A phenylalanine on one strand of the target offers a hydrophobic patch in a site otherwise rich in charged and polar side chains. The target is a YhcH/YjgK/YiaL family protein from Bacillaceae, and the binder is a helical minibinder of 92 residues.

Target: MIVNHISQYNSYKGINEKFDKAFEYIQNTNVDHLEPGSYELEGEELFLNVVEYETKNAEERVWESHKKYIDIQIILEGKEFIGYELFDRMTIKEDYNEENDIYFLEGNLQSRVLLQKGDFIICYPQDAHMAGMMVNGQEKVRKAVFKVKL

Starting design: NKELDKVKRELKRLQFFFSDVMRFEDSAEVEAFLKEARKVKRKIKKLIKRMSPDNEDDAALRILRRALRRIERLIRKAEKFLRKLREEKEKQ

Predicted starting complex, target first:
Amino acid sequence: MIVNHISQYNSYKGINEKFDKAFEYIQNTNVDHLEPGSYELEGEELFLNVVEYETKNAEERVWESHKKYIDIQIILEGKEFIGYELFDRMTIKEDYNEENDIYFLEGNLQSRVLLQKGDFIICYPQDAHMAGMMVNGQEKVRKAVFKVKL
Amino acid sequence: NKELDKVKRELKRLQFFFSDVMRFEDSAEVEAFLKEARKVKRKIKKLIKRMSPDNEDDAALRILRRALRRIERLIRKAEKFLRKLREEKEKQ
């Protein structure tokens, strides 16, 4: 798991070529005009989902992890808490769905981070996460979710 | 076949987008998904119509018909979910 602001990405440059491509894309795009949708950047190896939603209480959110893809989540507008836990500490709620590349999980919310505009989190398969939690009440969040194939 | 490969990639990408959209339970996001999914469905139908007169047993045609059934299933699930979200909002 890596959490930082996009302005600090140079410290992580070279870890993965597709990470470098994803952050270059977001820095060279007018994010104010990036509409909700799904965008192909490099075949199945790298694509982007732009989502927009209202934050909710933790009880309404879900724990998840992925097996074949790494998530890069970047806040474009608004703020949210995202929960983190090691996958091995979670209970599997729904077994792996291959079509969606997702596990649904159960566990306690022990650790969370605040993500604001320009903050990012990189979640590997071992990084279970619960996104979309409200900070100071319900608010709209617009988020870029890059999917990076392992 | 480049066109077939492109359809497979678009369908996989839309499957992931569907998964993301459904987790946030927002009607505007479901509508965004439906717009994209219907575009892909029309593309698949056009390809099937162009190929059908030439070879009914073509393996590529079988793959396209399966892709059409998959996208139609996703659209039906999204439409059902959208109705549920709108009904929940009307009760409030």

All structures and binding outcomes here are computed predictions, not measurements. Each round alters the working design, the best so far, which changes only when a variant improves on it. Substituted residues always belong to the binder.

## Round 1

Q: Phe24 ends helix 1 against target Tyr53 and Arg61, and Asp26, in the following loop, grazes target Glu52, Tyr53 and Glu54. Would dropping the variant with Phe24 to Pro and Asp26 to Glu mean missing a better binder?

A: No, predicted binding declines sharply, and the model finds no reliable placement. Proline removes an aromatic ring and constrains the backbone, making it the likelier cause.

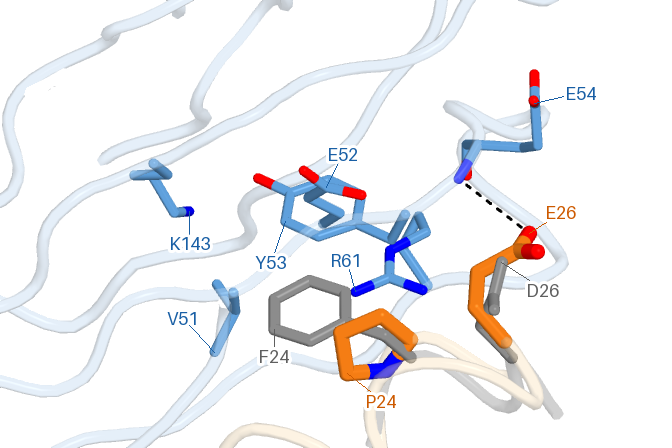
Phe24 to Pro and Asp26 to Glu near target Tyr53 and Arg61, with old side chains gray, new ones orange and target residues blue. The close-ups each come from a single predicted structure, whose polar contacts are dashed; a bond that most other predictions lack is treated as absent in the text.

## Round 2

Q: In helix 1, Phe17 rests on target Gly37, Ser38 and Asn49, Asp20 bonds to target Asn49 and Lys147, and Arg23 pairs with target Glu64. Do Phe17 to Leu, Asp20 to Arg and Arg23 to Met help?

A: No, predicted binding is far worse, with no dependable complex. Leucine may cover the strand less well than a flat ring, but three contacts change at once.

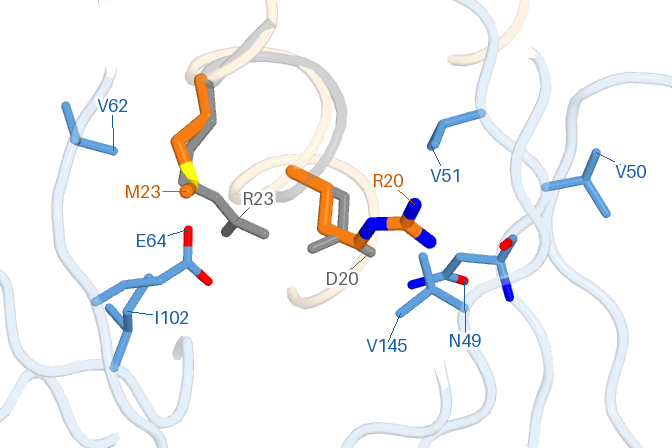
Asp20 to Arg and Arg23 to Met, overlaid on the working design's pose near target Asn49 and Glu64.

## Round 3

Q: Phe16 sits among target Phe47, Tyr69, Asn100 and Asp101, Phe17 covers target Gly37, and Arg73 in helix 3 has no lasting contact. How do Phe16 to Trp, Phe17 to Pro and Arg73 to Tyr rate?

A: Most likely very harmful to predicted binding. The docking is uncertain. A mid-helix proline probably distorts the binding face, and tryptophan may crowd it.

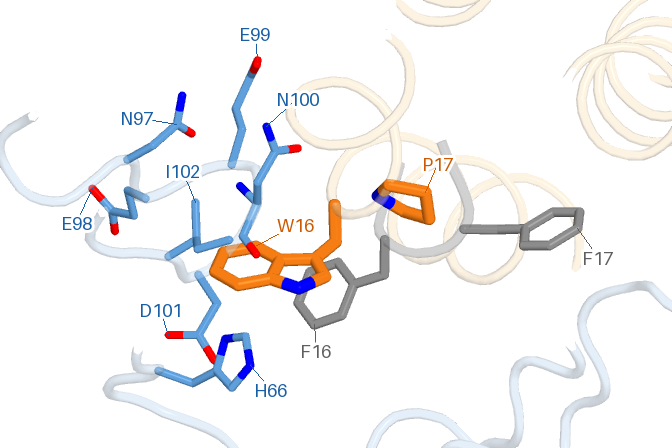
Phe16 to Trp and Phe17 to Pro, overlaid on the working design's pose near target Asn100 and Asp101.

## Round 4

Q: Phe16 contacts target Phe47 and Tyr69, Glu29 in helix 2 hydrogen-bonds to the backbone of target Glu52, and Arg73 has no stable partner. What follows from Phe16 to Tyr, Glu29 to Arg and Arg73 to Asp?

A: Impaired binding is predicted, without a trustworthy pose. Arginine looks complementary to target Glu52, but may be too long to keep the backbone bond. The other substitutions could also contribute.

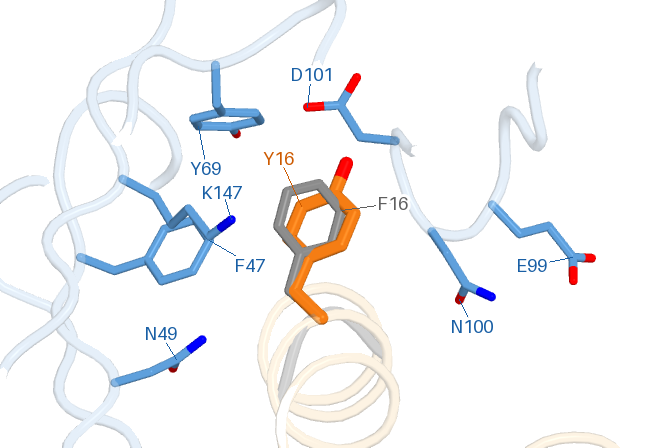
Phe16 to Tyr among target Phe47, Tyr69 and Asp101.

## Round 5

Q: Arg13 in helix 1 hydrogen-bonds to target Ser38 and lies across target Glu40 and Phe47, while Arg23 pairs with target Glu64. Would skipping Arg13 to Thr with Arg23 to Glu forfeit a gain?

A: No, predicted binding drops steeply and the binder's position is unresolved. Glutamate probably repels target Glu64, and short, branched threonine may not reach target Phe47.

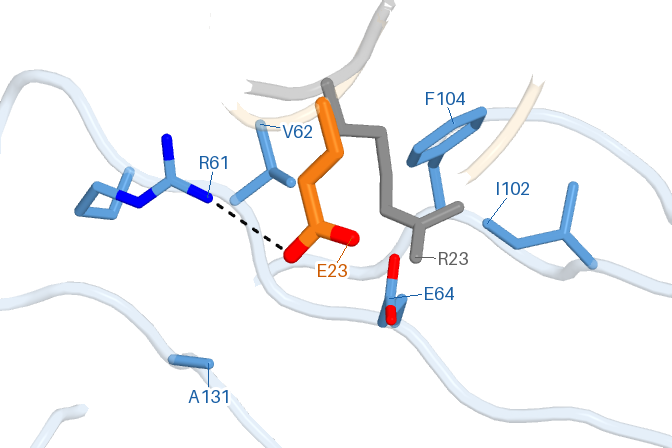
Arg23 to Glu near target Arg61, Glu64 and Phe104.

## Round 6

Q: Gln15 in helix 1 hydrogen-bonds to target Asn100, Phe24 meets target Tyr53, and Glu29 lies against target Val51 and Glu52. Do Gln15 to Ser, Phe24 to Ile and Glu29 to Tyr strengthen binding?

A: No, the prediction is much worse and yields no convincing arrangement. Losing the ring at 24 or adding bulk at 29 could explain it.

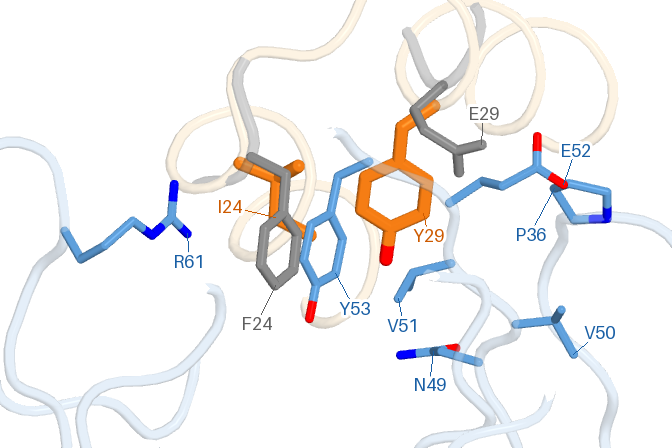
Phe24 to Ile and Glu29 to Tyr along target Val51, Glu52 and Tyr53.

## Round 7

Q: Lys12 in helix 1 forms a salt bridge with target Glu44, Phe16 touches target Phe47, and Glu29 holds the backbone of target Glu52. Rate Lys12 to Tyr, Phe16 to Met and Glu29 to Arg.

A: Most likely harmful, according to the model, which cannot settle on a pose. Arg29 has now appeared in two weaker variants, which is suggestive but does not isolate it.

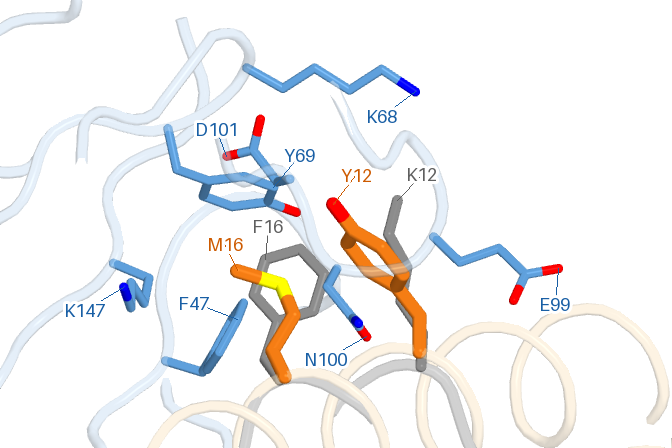
Lys12 to Tyr and Phe16 to Met near target Phe47, Lys68 and Tyr69.

## Round 8

Q: Phe16 and Phe17 cover target Phe47 and Gly37 respectively, and Ser19, further along helix 1, touches target Asn100. Characterise the outcome of Phe16 to Tyr, Phe17 to Leu and Ser19 to Gln.

A: Severely impaired binding is predicted, with no credible docking. Every variant lacking Phe17 has fared very poorly. Its ring may suit the flat surface left by a glycine, though it never changes alone.

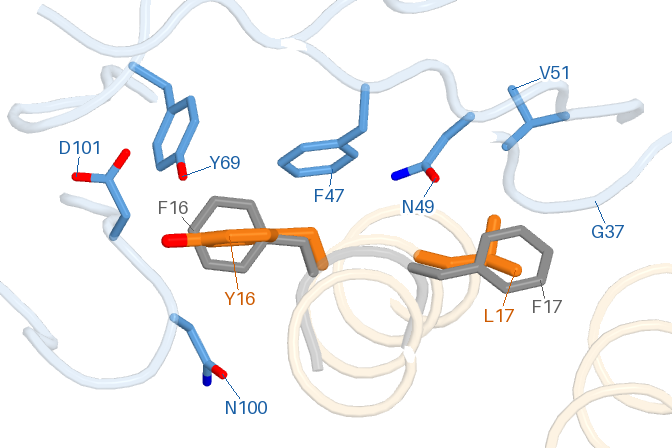
Phe16 to Tyr and Phe17 to Leu near target Gly37, Phe47 and Asn49.

## Round 9

Q: Gln15 contacts target Glu99 and Asn100, Phe24 lies against target Tyr53 and Arg61, and Ala28 in helix 2 has no steady partner. Would discarding Gln15 to Ser, Phe24 to Tyr and Ala28 to Arg lose a better binder?

A: Yes, predicted binding improves, and all three enter the working design. Tyr24 keeps the ring's contacts, adds target Val51 and hydrogen-bonds to target Lys143. Arg28 forms a salt bridge with target Glu52, while Ser15 only brushes its neighbours. The new polar bonds plausibly outweigh the one Gln15 made.

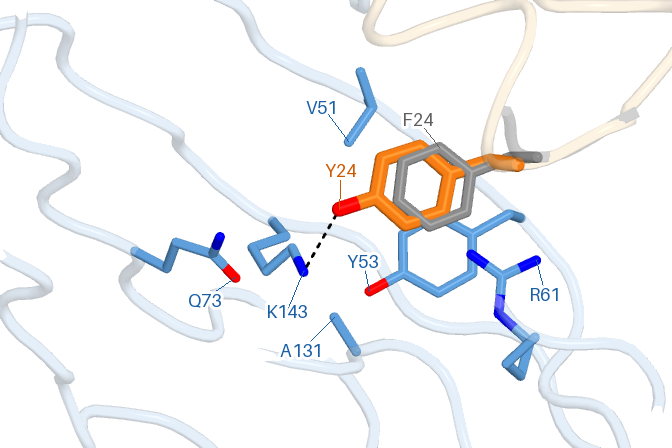
Phe24 to Tyr among target Val51, Tyr53, Arg61 and Lys143.

## Round 10

Q: Asp5 in helix 1 has no regular contact, Lys12 pairs with target Glu44 but lies near target Lys149, and Glu36 in helix 2 skims target Ser38. Do Asp5 to Lys, Lys12 to Ile and Glu36 to Gln help?

A: Yes, predicted binding goes up, and all three are kept. Gln36 settles onto target Gly37 and Ser38, bonding to the latter's backbone. Ile12 still touches target Glu44, shedding both the salt bridge and the nearby like charge. Lys5 has no steady contact here. The added backbone bond and reduced repulsion may both contribute.

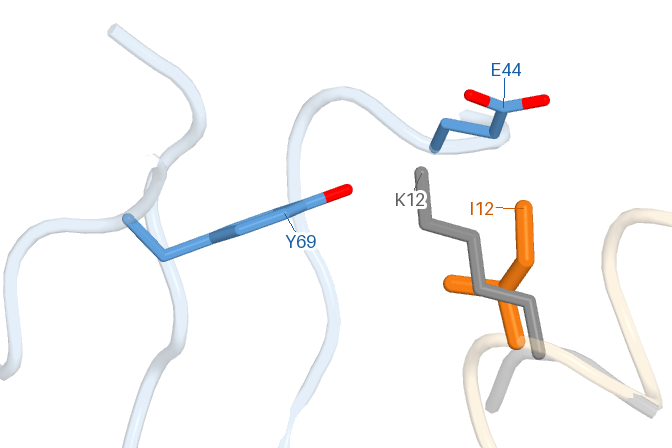
Lys12 to Ile beside target Glu44 and Tyr69.

## Round 11

Q: Phe16 now touches target Lys147 as well as Phe47, Tyr69, Asn100 and Asp101, and Ser19 rests on target Asn100. How do Phe16 to Gln and Ser19 to Asn rate?

A: Most likely neutral for predicted binding, so neither is adopted. Gln16 still meets target Phe47 and hydrogen-bonds to target Asp101. Asn19 bonds to target Asn100 and reaches target Ile102. Hydrogen bonds to this polar loop apparently offset the lost aromatic packing.

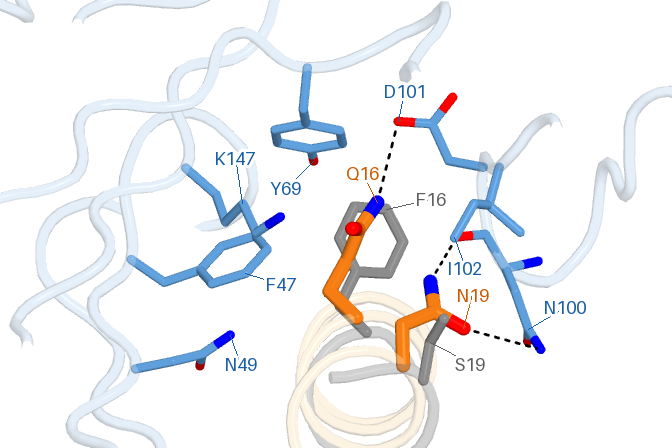
Phe16 to Gln and Ser19 to Asn near target Phe47, Asn100 and Asp101.

## Round 12

Q: Asp26 touches target Tyr53, Arg28 sits near the like-charged target Lys140, and Glu29 bonds to the backbone of target Glu52. What comes of Asp26 to Met, Arg28 to Leu and Glu29 to Phe?

A: Greatly impaired binding is predicted, with no clear bound position. Three hydrophobic side chains probably suit this polar strand edge poorly, and phenylalanine cannot supply the side-chain hydrogen bond.

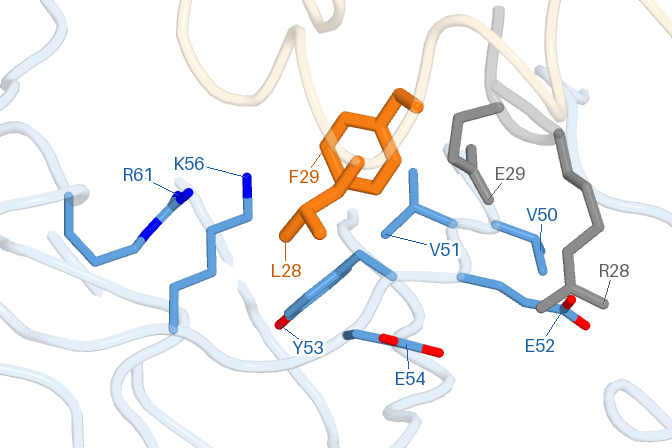
Arg28 to Leu and Glu29 to Phe beside target Val51, Glu52 and Tyr53.

## Round 13

Q: Arg9 in helix 1 forms a salt bridge with target Glu40, and Glu29 contacts target Val51 and Glu52. Would leaving out Arg9 to Asp with Glu29 to Asn mean missing a better binder?

A: Yes, predicted binding is far better, and both join the working design. Asn29 keeps the target Val51 contact and the backbone bond to target Glu52, without bringing a negative charge to that glutamate. This may be the advantage, although the pair is not separated. Asp9 touches target Gly43, loses the salt bridge and sits near acidic target Glu44, so its contacts do not explain the gain.

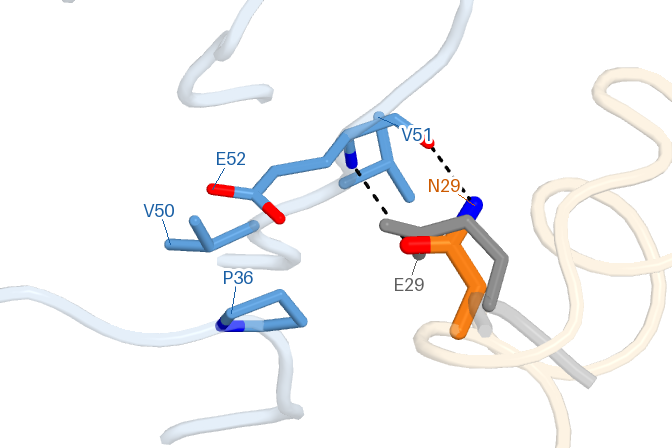
Glu29 to Asn near target Pro36, Val51 and Glu52.

## Round 14

Q: Arg13 hydrogen-bonds to target Ser38, Asp20 hydrogen-bonds to target Asn49, and Asp26 lies against target Glu52 and Tyr53. Do Arg13 to Met, Asp20 to Arg and Asp26 to Ser improve binding?

A: No, predicted binding stays about the same, and the working design stands. Met13 covers target Tyr39, Glu40 and Phe47. Arg20 reaches target Val51 and Val145, though near positive target Lys147, and Ser26 makes little contact. New packing may balance lost hydrogen bonds, including Tyr24's. Arg20 thus seems unlikely to explain round 2 alone.

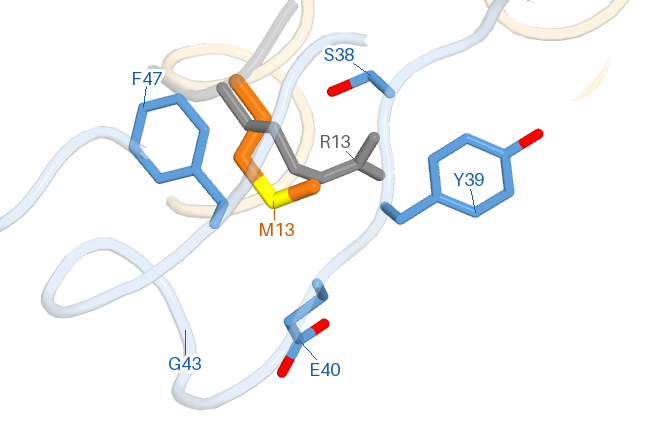
Arg13 to Met over target Tyr39, Glu40 and Phe47.

## Round 15

Q: Leu14 in helix 1 has no persistent target contact, Arg28 pairs with target Glu52, and Gln36 bonds to the backbone of target Ser38. Rate Leu14 to Ile, Arg28 to Pro and Gln36 to His.

A: Most likely harmful to predicted binding, so none is kept. Pro28 only grazes target Pro36, His36 scarcely reaches target Ser38, and Ile14 stays off the interface. Arg13 also leaves target Ser38. Losing polar attachments at both 28 and 36 probably loosens helix 2.

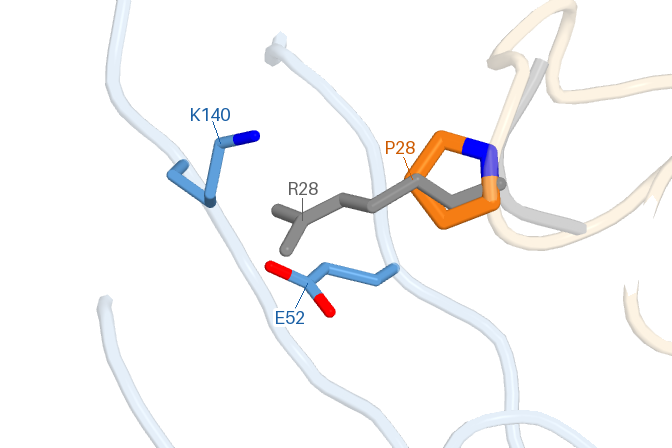
Arg28 to Pro near target Glu52 and Lys140.

## Round 16

Q: Glu10 in helix 1 has no steady partner, while Arg13 bonds to target Ser38. Characterise the outcome of Glu10 to Arg with Arg13 to Gln.

A: Essentially unchanged binding is predicted, and the working design remains. Arg10 takes over the bond to the backbone of target Ser38. Gln13 stays on target Glu40 and Phe47 and bonds to the backbone of target Gly43. The two seem to share Arg13's former job.

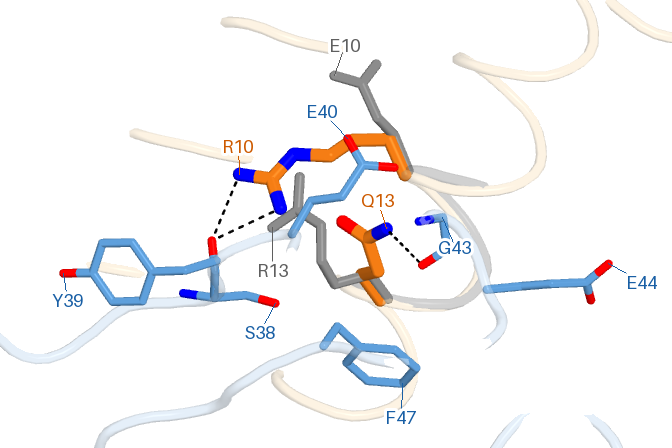
Glu10 to Arg and Arg13 to Gln near target Ser38, Gly43 and Phe47.

## Round 17

Q: Arg13 spans target Ser38, Glu40 and Phe47, and Asp26 touches target Glu52 and Tyr53. Would passing over Arg13 to Lys with Asp26 to Asn cost a better binder?

A: No, predicted binding is about the same, so neither is retained. Lys13 keeps the packing and adds target Tyr39 but loses the hydrogen bonds, while Asn26 touches only target Glu52. Reach may matter more at 13 than the particular end group.

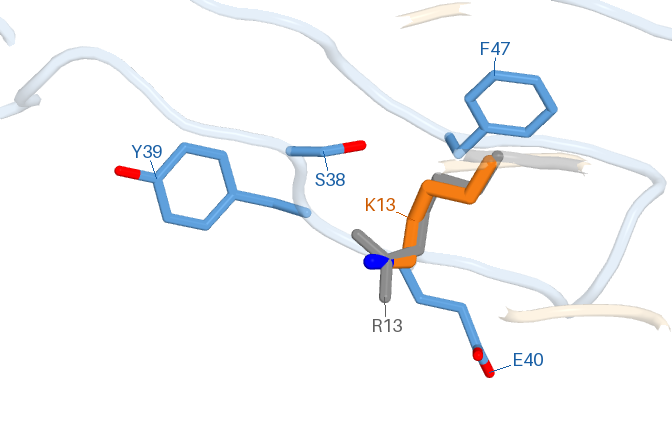
Arg13 to Lys across target Ser38, Tyr39, Glu40 and Phe47.

## Round 18

Q: Arg13 bonds to target Ser38, Asp20 bonds to target Asn49, and Arg23 pairs with target Glu64 while touching target Ile102 and Phe104. Do Arg13 to Gln, Asp20 to Glu and Arg23 to Ile raise binding?

A: No, predicted binding holds about level, and the working design is unchanged. Gln13 reproduces arginine's contacts. Glu20 pairs with target Lys147 but approaches acidic target Asp71. Ile23 keeps a backbone bond to target Arg61 and rests on target Val62 and Phe104, which may compensate for its lost salt bridge.

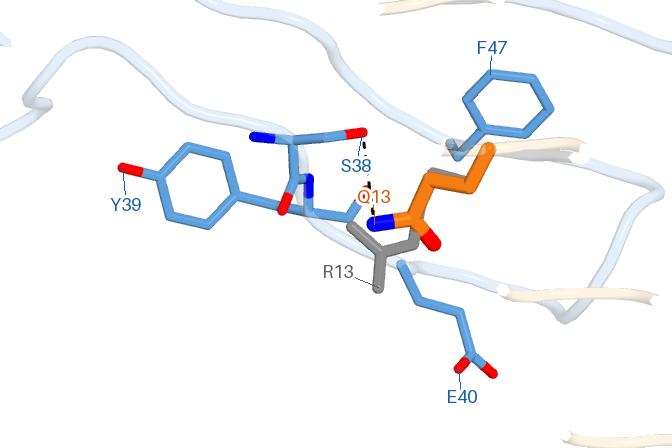
Arg13 to Gln beside target Ser38, Glu40 and Phe47.

## What this target wants

The best design comes from round 13 and includes the substitutions from rounds 9 and 10. Its modelled interface is confident, and its predicted binding is far better than the starting design's.

Final design: NKELKKVKDELIRLSFFFSDVMRYEDSRNVEAFLKQARKVKRKIKKLIKRMSPDNEDDAALRILRRALRRIERLIRKAEKFLRKLREEKEKQ

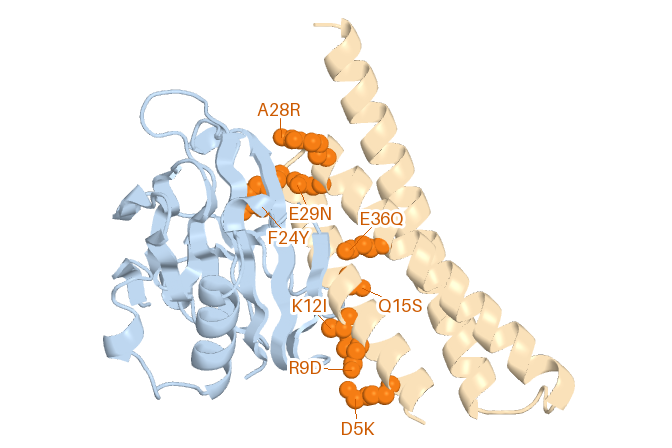
The whole final complex, with the target pale blue, the binder pale orange and side chains that differ from the start as orange spheres.

Since substitutions always come in groups, these preferences are inferences. Along helix 1, the predictions favor Phe17 over target Gly37 and Tyr24 reaching target Tyr53, Arg61 and Lys143. Position 13 appears to need a long side chain lying across target Phe47, with arginine, lysine, glutamine and methionine all accommodated. Phe16 packs broadly, though glutamine serves when paired with Asn19. Position 20 tolerates either charge, and 23 accepts arginine or isoleucine against target Phe104.

On helix 2, the predictions favor polar side chains: Arg28 pairing with target Glu52, a small neutral Asn29 bonding to that residue's backbone, and Gln36 bonding to the backbone of target Ser38. They weigh against prolines at 17, 24 or 28, losing the rings at 17 or 24, bulky residues at 29, and an acid at 23 facing target Glu64.